# Side-chain changes in an antibody Fv against LOB domain-containing protein 3

The target, LOB domain-containing protein 3 from Pentapetalae (possibly just one domain of it): MGLQSVSRGRTHQPCAACRMLRRRCDSSCILAPYFPCDEMDKFAKVHNVFGASNVIKMIQIVEERNREDAVKALVYEATARIRDPVYGSTGAICQLQKMVQELKMQL

The starting antibody Fv: VH: EVQLLESGGGLVQPGGSLRLSCAASGFTFDDTLMAWVRQAPGKGLEWVSRILLDGSFIHYADSVKGRFTISRDNSKNTLYLQMNSLRAEDTAVYYCAGDVDDDDDDDDLYEGPANFHWGQGTLVTVSS VL: DIQMTQSPSSLSASVGDRVTITCRASQSISDYLAWYQQKPGKAPKLLIYKASTLHTGVPSRFSGSGSGTEFSLTISGLQPDDFATYYCQQTDQPVWTFGQGTKVEIK

Backbone model:
Amino acid sequence: MGLQSVSRGRTHQPCAACRMLRRRCDSSCILAPYFPCDEMDKFAKVHNVFGASNVIKMIQIVEERNREDAVKALVYEATARIRDPVYGSTGAICQLQKMVQELKMQL
Amino acid sequence: EVQLLESGGGLVQPGGSLRLSCAASGFTFDDTLMAWVRQAPGKGLEWVSRILLDGSFIHYADSVKGRFTISRDNSKNTLYLQMNSLRAEDTAVYYCAGDVDDDDDDDDLYEGPANFHWGQGTLVTVSS
Amino acid sequence: DIQMTQSPSSLSASVGDRVTITCRASQSISDYLAWYQQKPGKAPKLLIYKASTLHTGVPSRFSGSGSGTEFSLTISGLQPDDFATYYCQQTDQPVWTFGQGTKVEIK
């Protein structure tokens, strides 16, 4: 539940991603469906591990119906890397690089 | 008026410790991303650390990880940097910076890189 | 870490000149690039964000361009107030890194 006017949904609030990136968040924002304004923690994880450019590219090349699952996978991999930087870094990076490469080949 | 005032700089021996403070006023501190950026004499800017909101998201530059700790006390509108195991290469002016909303138009304000207001800086000299 | 490389490290120019400073990122950062101006003894001042968007109050003689890995800042018609050091900064990843700076000196 939003307690203040500043947390009023998407009418005039940027999504969590655009807030962190300091970007205008309008109705065409590709990140907004997956990083609502009250889920700063979710975006912070993928931002810290992969960077904004890589997160956006991954979402862009995935078909819209599959984007939610792709974002869940990114968040899971980022969370694993933050918890175990040695193991998570090796496994998560390799998996994501492979997945991105395979999706690029399908385009 | 937005003000950021750093203090706690000084001369310290290698291996020593200092605690920097940044007193903030003129904006809602609790909602503001805060950061430390340093500049060695005659050198460029180097980002040191940042802290979001309630302190739950903290990031450090590799050069200071394990030695520096950023923290904030929202009840006192104060940002801190605890610097331990100081080295000669830590000699710099340390700037406190906040991603402060200068514009009261909420709809358009979240565009741009961190629009930092900067303090005047505090000098830390690490020398034997 | 994403490394930012500026060129040149210094230049000499006269009032009225057109100067261009370049910044190269070690990996694609899309348009997550800012330019700052710093005068001696002062904190940096934001000029440009999102690679090409002028910050409020910045004179129109400043312009930015680029995307991906290569970016430039151009000052058309240098003024006495423009002799300063300029830095690029990437904001793609949370460990925000700066270029080493470009000092613009009066000839």

Numbering runs sequentially along each chain. The site has an arginine-rich stretch, including target Arg19, Arg22, Arg23 and Arg24, which meets heavy-chain CDR-H3 and parts of the light chain. Beside it lies a largely helical stretch from target Met40 to Lys57, contacted by CDR-H2, CDR-L1 and CDR-L3.

All structures and outcomes here are computed, not measured. Each variant is compared with the parent sequence, meaning the best design up to that point.

## Light-chain Gln93→Lys

Gln93, in CDR-L3, rests against target Gly51. With lysine there, the variant comes out ahead in the prediction and becomes the parent sequence. Lys93 lies along target Phe50 and Gly51 and hydrogen-bonds to the Val49 backbone. Its longer side chain probably covers more surface while bringing an amine within reach of a backbone carbonyl.

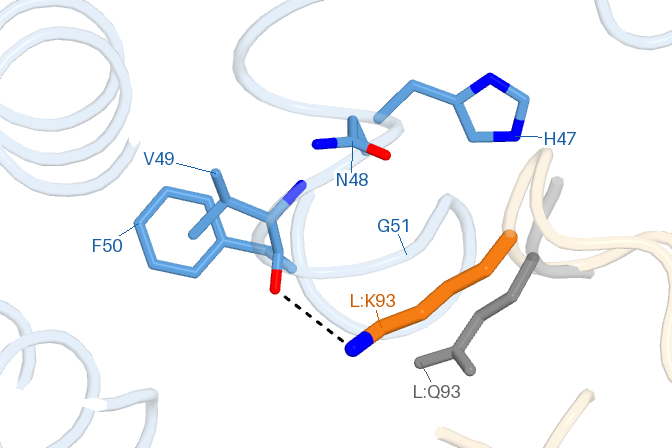
Light-chain Gln93→Lys beside target Val49, Phe50 and Gly51, with the old side chain gray, the new one orange and target residues blue. Throughout, dashed lines are the polar contacts of just the one model drawn; the text goes by what most predictions agree on, which may be fewer bonds.

## Heavy-chain Leu109→Tyr/Pro113→Gly

In CDR-H3, Leu109 leans on target Arg24, and Pro113 grazes Arg22. The predicted effect is positive, and both changes are kept. Tyr109 only brushes target Arg10 and Arg24, Gly113 has no lasting contact, and heavy-chain Leu53 now meets target Arg19. These contacts explain little, although replacing proline with glycine may let the loop settle differently.

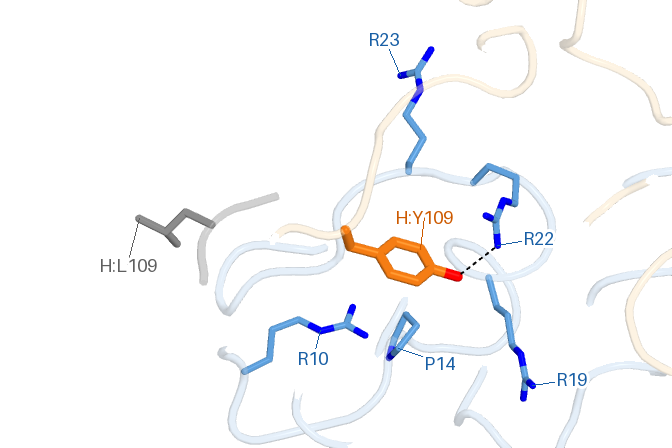
Heavy-chain Leu109→Tyr near target Arg10, Arg19 and Arg22, with the old binder superposed on the new pose.

## Heavy-chain Phe57→Tyr/light-chain Ser30→Gly

Phe57, in CDR-H2, sits against target Met20, Met40, Asp41 and Ala44. Ser30, in CDR-L1, hydrogen-bonds through its backbone to target Ser53. This variant is superior by the score and replaces the parent sequence.

Tyr57 keeps the nonpolar contacts and adds hydrogen bonds to the side chain and backbone of Asp41. Gly30 preserves the backbone bond, while light-chain Ser28, Tyr32 and Asp92 gain contacts with Ser53. Either the new hydroxyl or a better-seated light chain could be responsible.

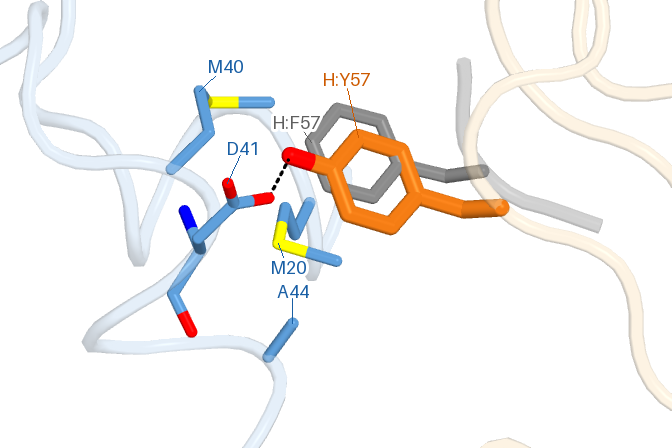
Heavy-chain Phe57→Tyr among target Met20, Met40, Asp41 and Ala44.

## Heavy-chain Asp107→Pro/light-chain Pro94→Ala

Asp107 has no persistent contact, whereas Pro94, in CDR-L3, nestles against target His47 and Asn48. The variant is far less likely to bind, by the model, and is discarded. Pro107 skims target Gly9, Arg10 and His12, and Ala94 hardly reaches His47. Heavy-chain Tyr57 also loses its bond to the target Asp41 backbone. Proline restricts a backbone, so adding one and removing another could disturb both loops.

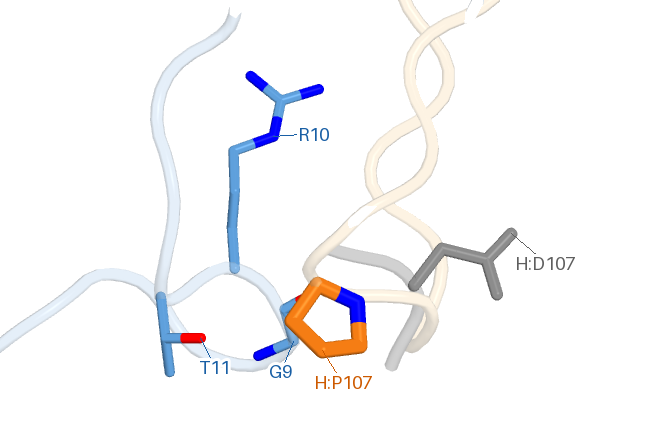
Heavy-chain Asp107→Pro near target Gly9, Arg10 and Thr11, with the old binder superposed.

## Heavy-chain Asp108→Asn

In the parent sequence, Asp108 hydrogen-bonds to target Thr11 and touches His12. Removing its charge leaves the prediction about level, and the change is not kept. Asn108 merely grazes target Arg10, which suggests that the old contacts contribute little.

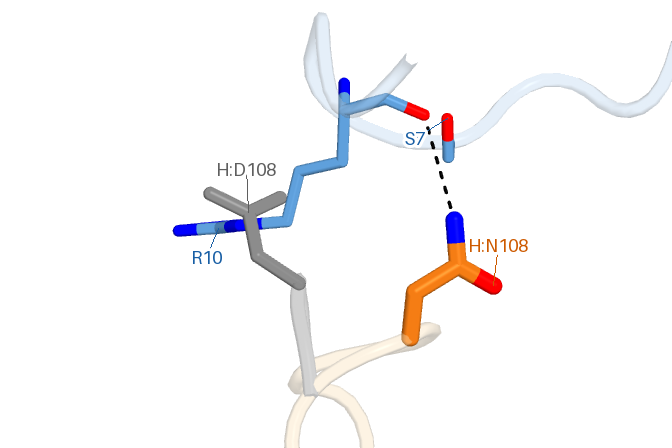
Heavy-chain Asp108→Asn near target Ser7 and Arg10, with the old binder superposed.

## Heavy-chain Asp108→Thr

The same aspartate, next to target Thr11 and His12, now becomes a branched, neutral residue. The predicted effect is negligible, so Asp108 stays. Thr108 holds no contact. Heavy-chain Tyr110 and Glu111 gain backbone bonds to target Arg23 and Arg22, respectively, while heavy-chain Leu53 leaves target Arg19. The loop seems able to rearrange at little cost.

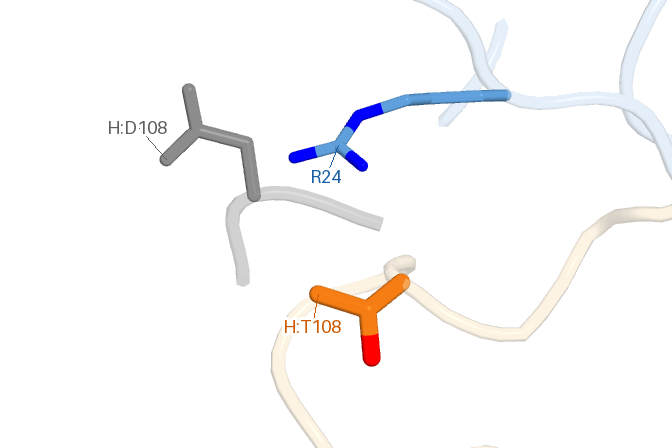
Heavy-chain Asp108→Thr near target Arg24, with the old binder superposed.

## Heavy-chain Tyr57→Asp/light-chain Pro94→Ser

Tyr57 covers target Met20, Met40 and Ala44 and bonds to Asp41, while Pro94 meets His47 and Asn48. The pair comes out behind in the prediction and is dropped. Asp57 keeps the Ala44 contact but leaves the methionines and places a negative charge near target Asp41. Ser94 hydrogen-bonds to His47 and the Asn48 backbone. Charge repulsion, lost nonpolar contact or a looser CDR-L3 may outweigh those new bonds.

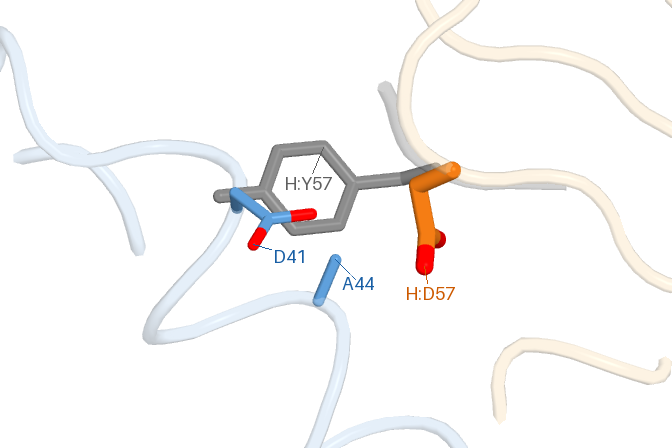
Heavy-chain Tyr57→Asp beside target Asp41 and Ala44, with the old binder superposed.

## Heavy-chain Tyr110→Phe/light-chain Asp92→Val

Tyr110 lies against target Arg22. Asp92, in CDR-L3, touches target Gly51 and forms a web of hydrogen bonds with His47, Ala52 and Ser53. The variant is greatly inferior by the score and is rejected. The model cannot place it reliably, so its contacts are unknown. Valine's side chain cannot accept hydrogen bonds, which makes it a plausible cause, but the loss of the tyrosine hydroxyl is not tested separately.

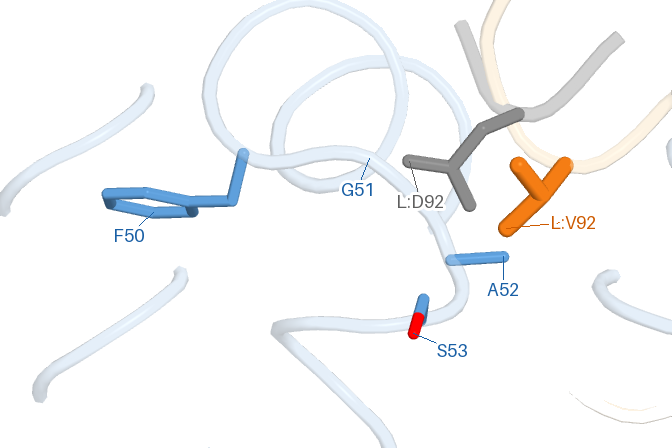
Light-chain Asp92→Val with target Phe50, Gly51, Ala52 and Ser53.

## Heavy-chain Tyr57→Leu/light-chain Ser28→Thr

Tyr57 spans target Met20, Met40, Asp41 and Ala44, and the backbone of Ser28 bonds to target Ser53. The variant is about as likely to bind as the parent sequence, by the model, and is not adopted. Leu57 retains only Met20, and Thr28 rests on Ser53. Light-chain Gln27 and Ile29 gain hydrogen bonds to target Phe50 and Ser53, respectively. Either these compensate or the tyrosine's bonds to Asp41 are dispensable.

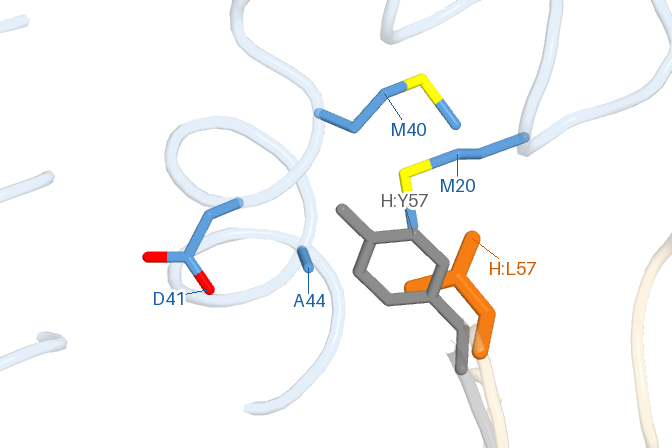
Heavy-chain Tyr57→Leu among target Met20, Met40, Asp41 and Ala44.

## Light-chain Tyr32→Phe

Tyr32 bridges the two parts of the site, touching target Leu21, Arg23, Ala52 and Ser53. Without its hydroxyl, the variant is essentially tied by the score, and the parent sequence stands. Phe32 keeps all these neighbours and adds target Ile56, so the ring appears to do the work.

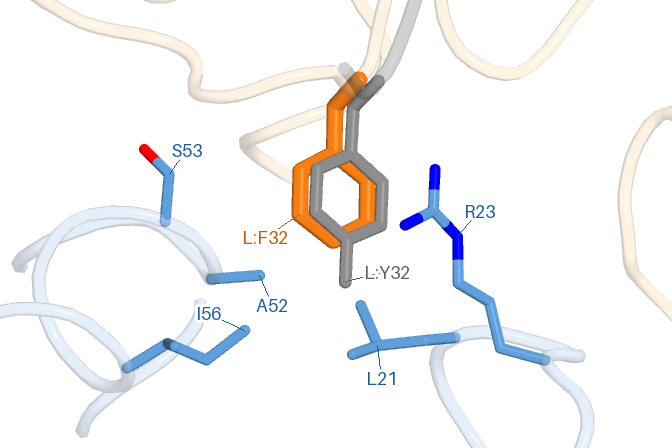
Light-chain Tyr32→Phe among target Leu21, Arg23, Ala52, Ser53 and Ile56.

## Heavy-chain Leu53→Asp/Asn115→Leu

Leu53, in CDR-H2, leans against target Arg19, while Asn115 makes no regular contact. The variant is more likely to bind, by the model, and both changes enter the parent sequence.

Asp53 forms salt bridges with target Arg19 and Arg22, and heavy-chain Asp31 gains one with target Arg10. Leu115 stays off the target. Charge complementarity is the likeliest explanation, since a carboxylate can pair with arginine where leucine can only lie alongside it. An indirect contribution from Leu115 remains possible.

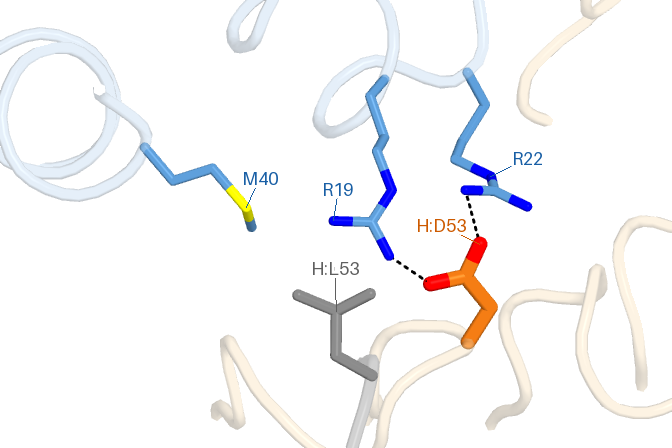
Heavy-chain Leu53→Asp near target Arg19, Arg22 and Met40.

## Heavy-chain Tyr109→His/Tyr110→Leu

In the current parent sequence, Tyr109 covers target Arg24, Cys25 and Asp26, and Tyr110 touches Pro14, Cys18, Arg19, Arg22 and Arg23. The prediction hardly moves, and the tyrosines are retained. His109 loses contact. Leu110 still meets Arg22 and Arg23 and makes a backbone bond with Arg24, while heavy-chain Glu111 gains one with target Arg22. Backbone pairing may make up for the missing rings.

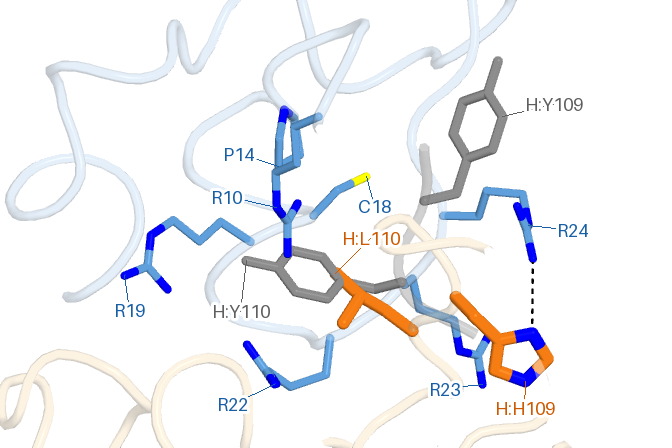
Heavy-chain Tyr109→His/Tyr110→Leu near target Pro14, Cys18, Arg19, Arg22, Arg23 and Arg24.

## Heavy-chain Asp107→Ser/light-chain Asp92→Asn

Asp107 skims target Gly9 and Arg10, and Asp92 holds its network with His47, Gly51, Ala52 and Ser53. The variant comes out roughly even in the prediction and is set aside. Ser107 has no stable contact. Asn92 preserves the network except for the bond to the Ser53 side chain. Shape and hydrogen bonding therefore seem to matter more at position 92 than charge.

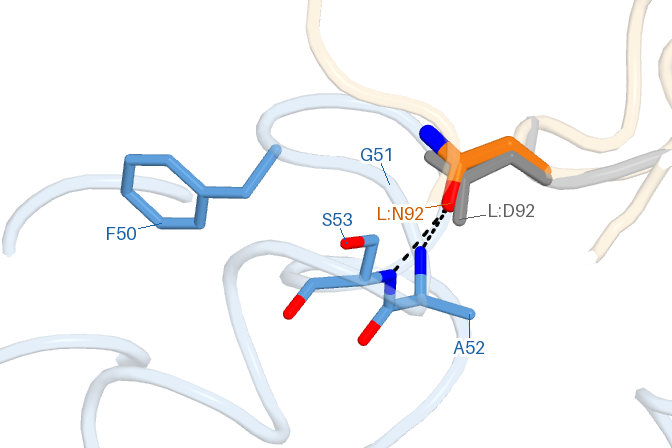
Light-chain Asp92→Asn beside target Phe50, Gly51, Ala52 and Ser53.

## Heavy-chain Tyr109→Met/light-chain Asp92→Gln

Tyr109 lies over target Arg24, Cys25 and Asp26, while Asp92 bonds to His47, Ala52 and Ser53. Here the predicted effect is negative, and neither change is kept. Met109 only brushes target Gly9 and Arg24. Gln92 maintains the hydrogen bonds, but light-chain Gln27 and Ser28 lose bonds to target Phe50 and Ser53, respectively. Since the variant with His109 tolerates losing the tyrosine's contacts, the longer Gln92 may be at fault, perhaps by nudging CDR-L1.

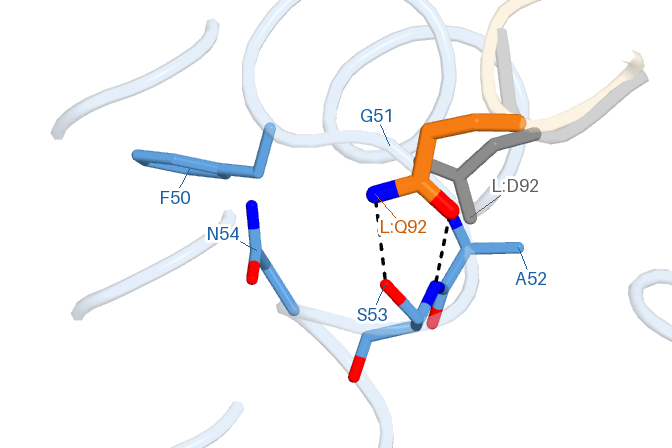
Light-chain Asp92→Gln beside target Gly51, Ala52, Ser53 and Asn54.

## Light-chain Gly30→Gln/Pro94→Ser

Gly30 bonds through its backbone to target Ser53, and Pro94 sits against His47 and Asn48. By the score this variant is inferior, so the parent sequence remains. Gln30 touches Ser53 and bonds to its backbone, but light-chain Tyr32 loses contact with that serine. Ser94 keeps only His47. Every variant lacking Pro94 falls behind, which suggests that its rigid ring helps, though each also carries a second change.

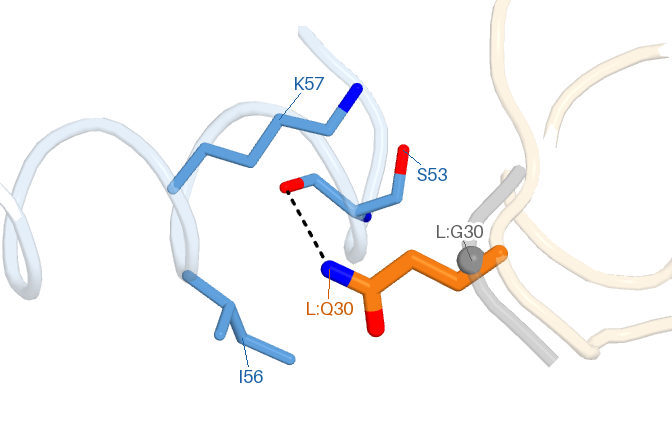
Light-chain Gly30→Gln near target Ser53, Ile56 and Lys57.

## Heavy-chain Ser56→Leu/light-chain Ser28→Gly

Ser56 grazes target Met40, and Ser28 hydrogen-bonds to target Lys57 and, through its backbone, to Ser53. The predicted effect is close to nil, and the pair is not carried forward. Leu56 finds no steady partner. Gly28 keeps the backbone bond but loses Lys57, so the serine hydroxyl appears expendable.

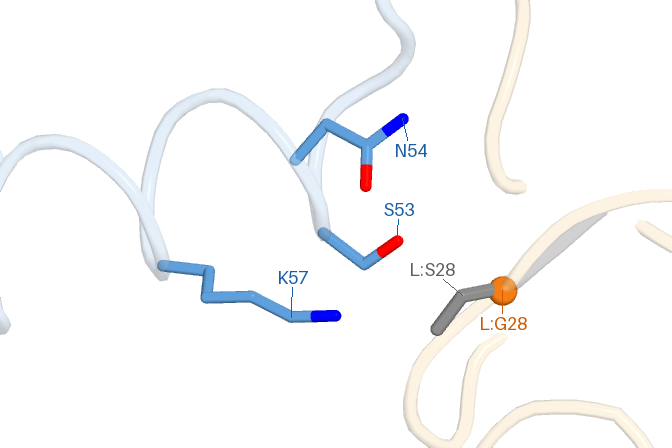
Light-chain Ser28→Gly near target Ser53, Asn54 and Lys57.

## Heavy-chain Asp108→Lys

Asp108 now makes only glancing contact with target Gly9 and His12. Reversing its charge leaves the variant neither ahead nor behind in the prediction, and the aspartate stays. Lys108 does not engage the target. As with asparagine and threonine, this suggests a peripheral position where even a positive charge can avoid the arginines.

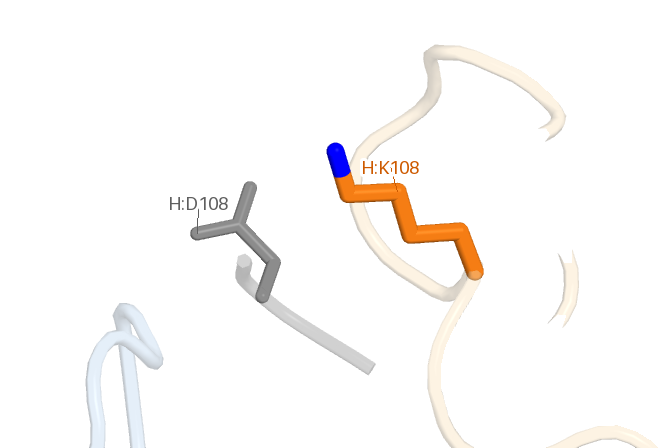
Heavy-chain Asp108→Lys with the old binder superposed and no target residue close enough to draw.

## The resulting design

The best design overall carries heavy-chain Leu53→Asp/Phe57→Tyr/Leu109→Tyr/Pro113→Gly/Asn115→Leu and light-chain Ser30→Gly/Gln93→Lys. It comes out far ahead of the starting Fv in the prediction, and its interface is modelled with confidence.

Its sequence: VH: EVQLLESGGGLVQPGGSLRLSCAASGFTFDDTLMAWVRQAPGKGLEWVSRILDDGSYIHYADSVKGRFTISRDNSKNTLYLQMNSLRAEDTAVYYCAGDVDDDDDDDDYYEGGALFHWGQGTLVTVSS VL: DIQMTQSPSSLSASVGDRVTITCRASQSIGDYLAWYQQKPGKAPKLLIYKASTLHTGVPSRFSGSGSGTEFSLTISGLQPDDFATYYCQQTDKPVWTFGQGTKVEIK

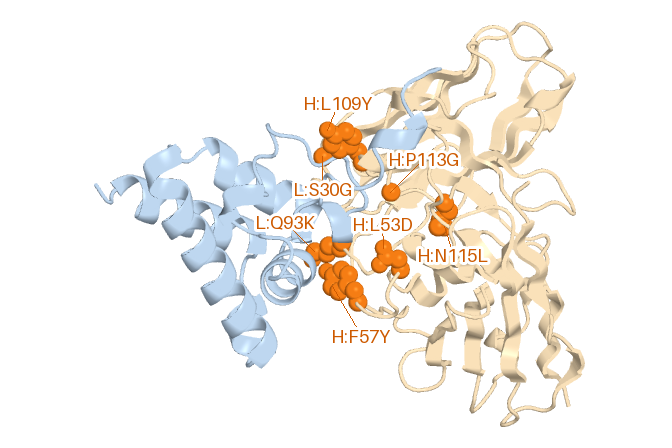
The whole final complex, with the target pale blue, the binder pale orange and side chains that differ from the start as orange spheres.

## What this target wants from a binder

At the arginine-rich stretch, the predictions favor acidic side chains that reach a partner. Heavy-chain Asp53, Asp54 and Asp99 pair with target Arg19 or Arg22, and heavy-chain Asp31 and Asp101 with target Arg10. Light-chain Asp31 pairs with target Arg23. Of these, only position 53 is varied, and with a companion change. Heavy-chain Gly112 and Gly113 add backbone bonds to target Arg22. The tyrosines at heavy-chain 109 and 110 make broad contact but can be replaced together, and charge at heavy-chain 108 matters little.

Along target His47 to Ser53, the predictions favor a close-fitting light chain: aspartate or asparagine at 92, lysine at 93, proline at 94 and an aromatic ring at 32. Glycine at light-chain 30 is enough to supply a backbone bond. Heavy-chain 57 suits an uncharged residue with nonpolar surface for target Met20, and the final Tyr57 also hydrogen-bonds to target His47 and Asn48.

The predictions argue against an acid at heavy-chain 57, proline at heavy-chain 107, valine or glutamine at light-chain 92, glutamine at light-chain 30 and the loss of light-chain Pro94. Each of these cautions comes from paired changes, so the blame for any single residue remains an inference.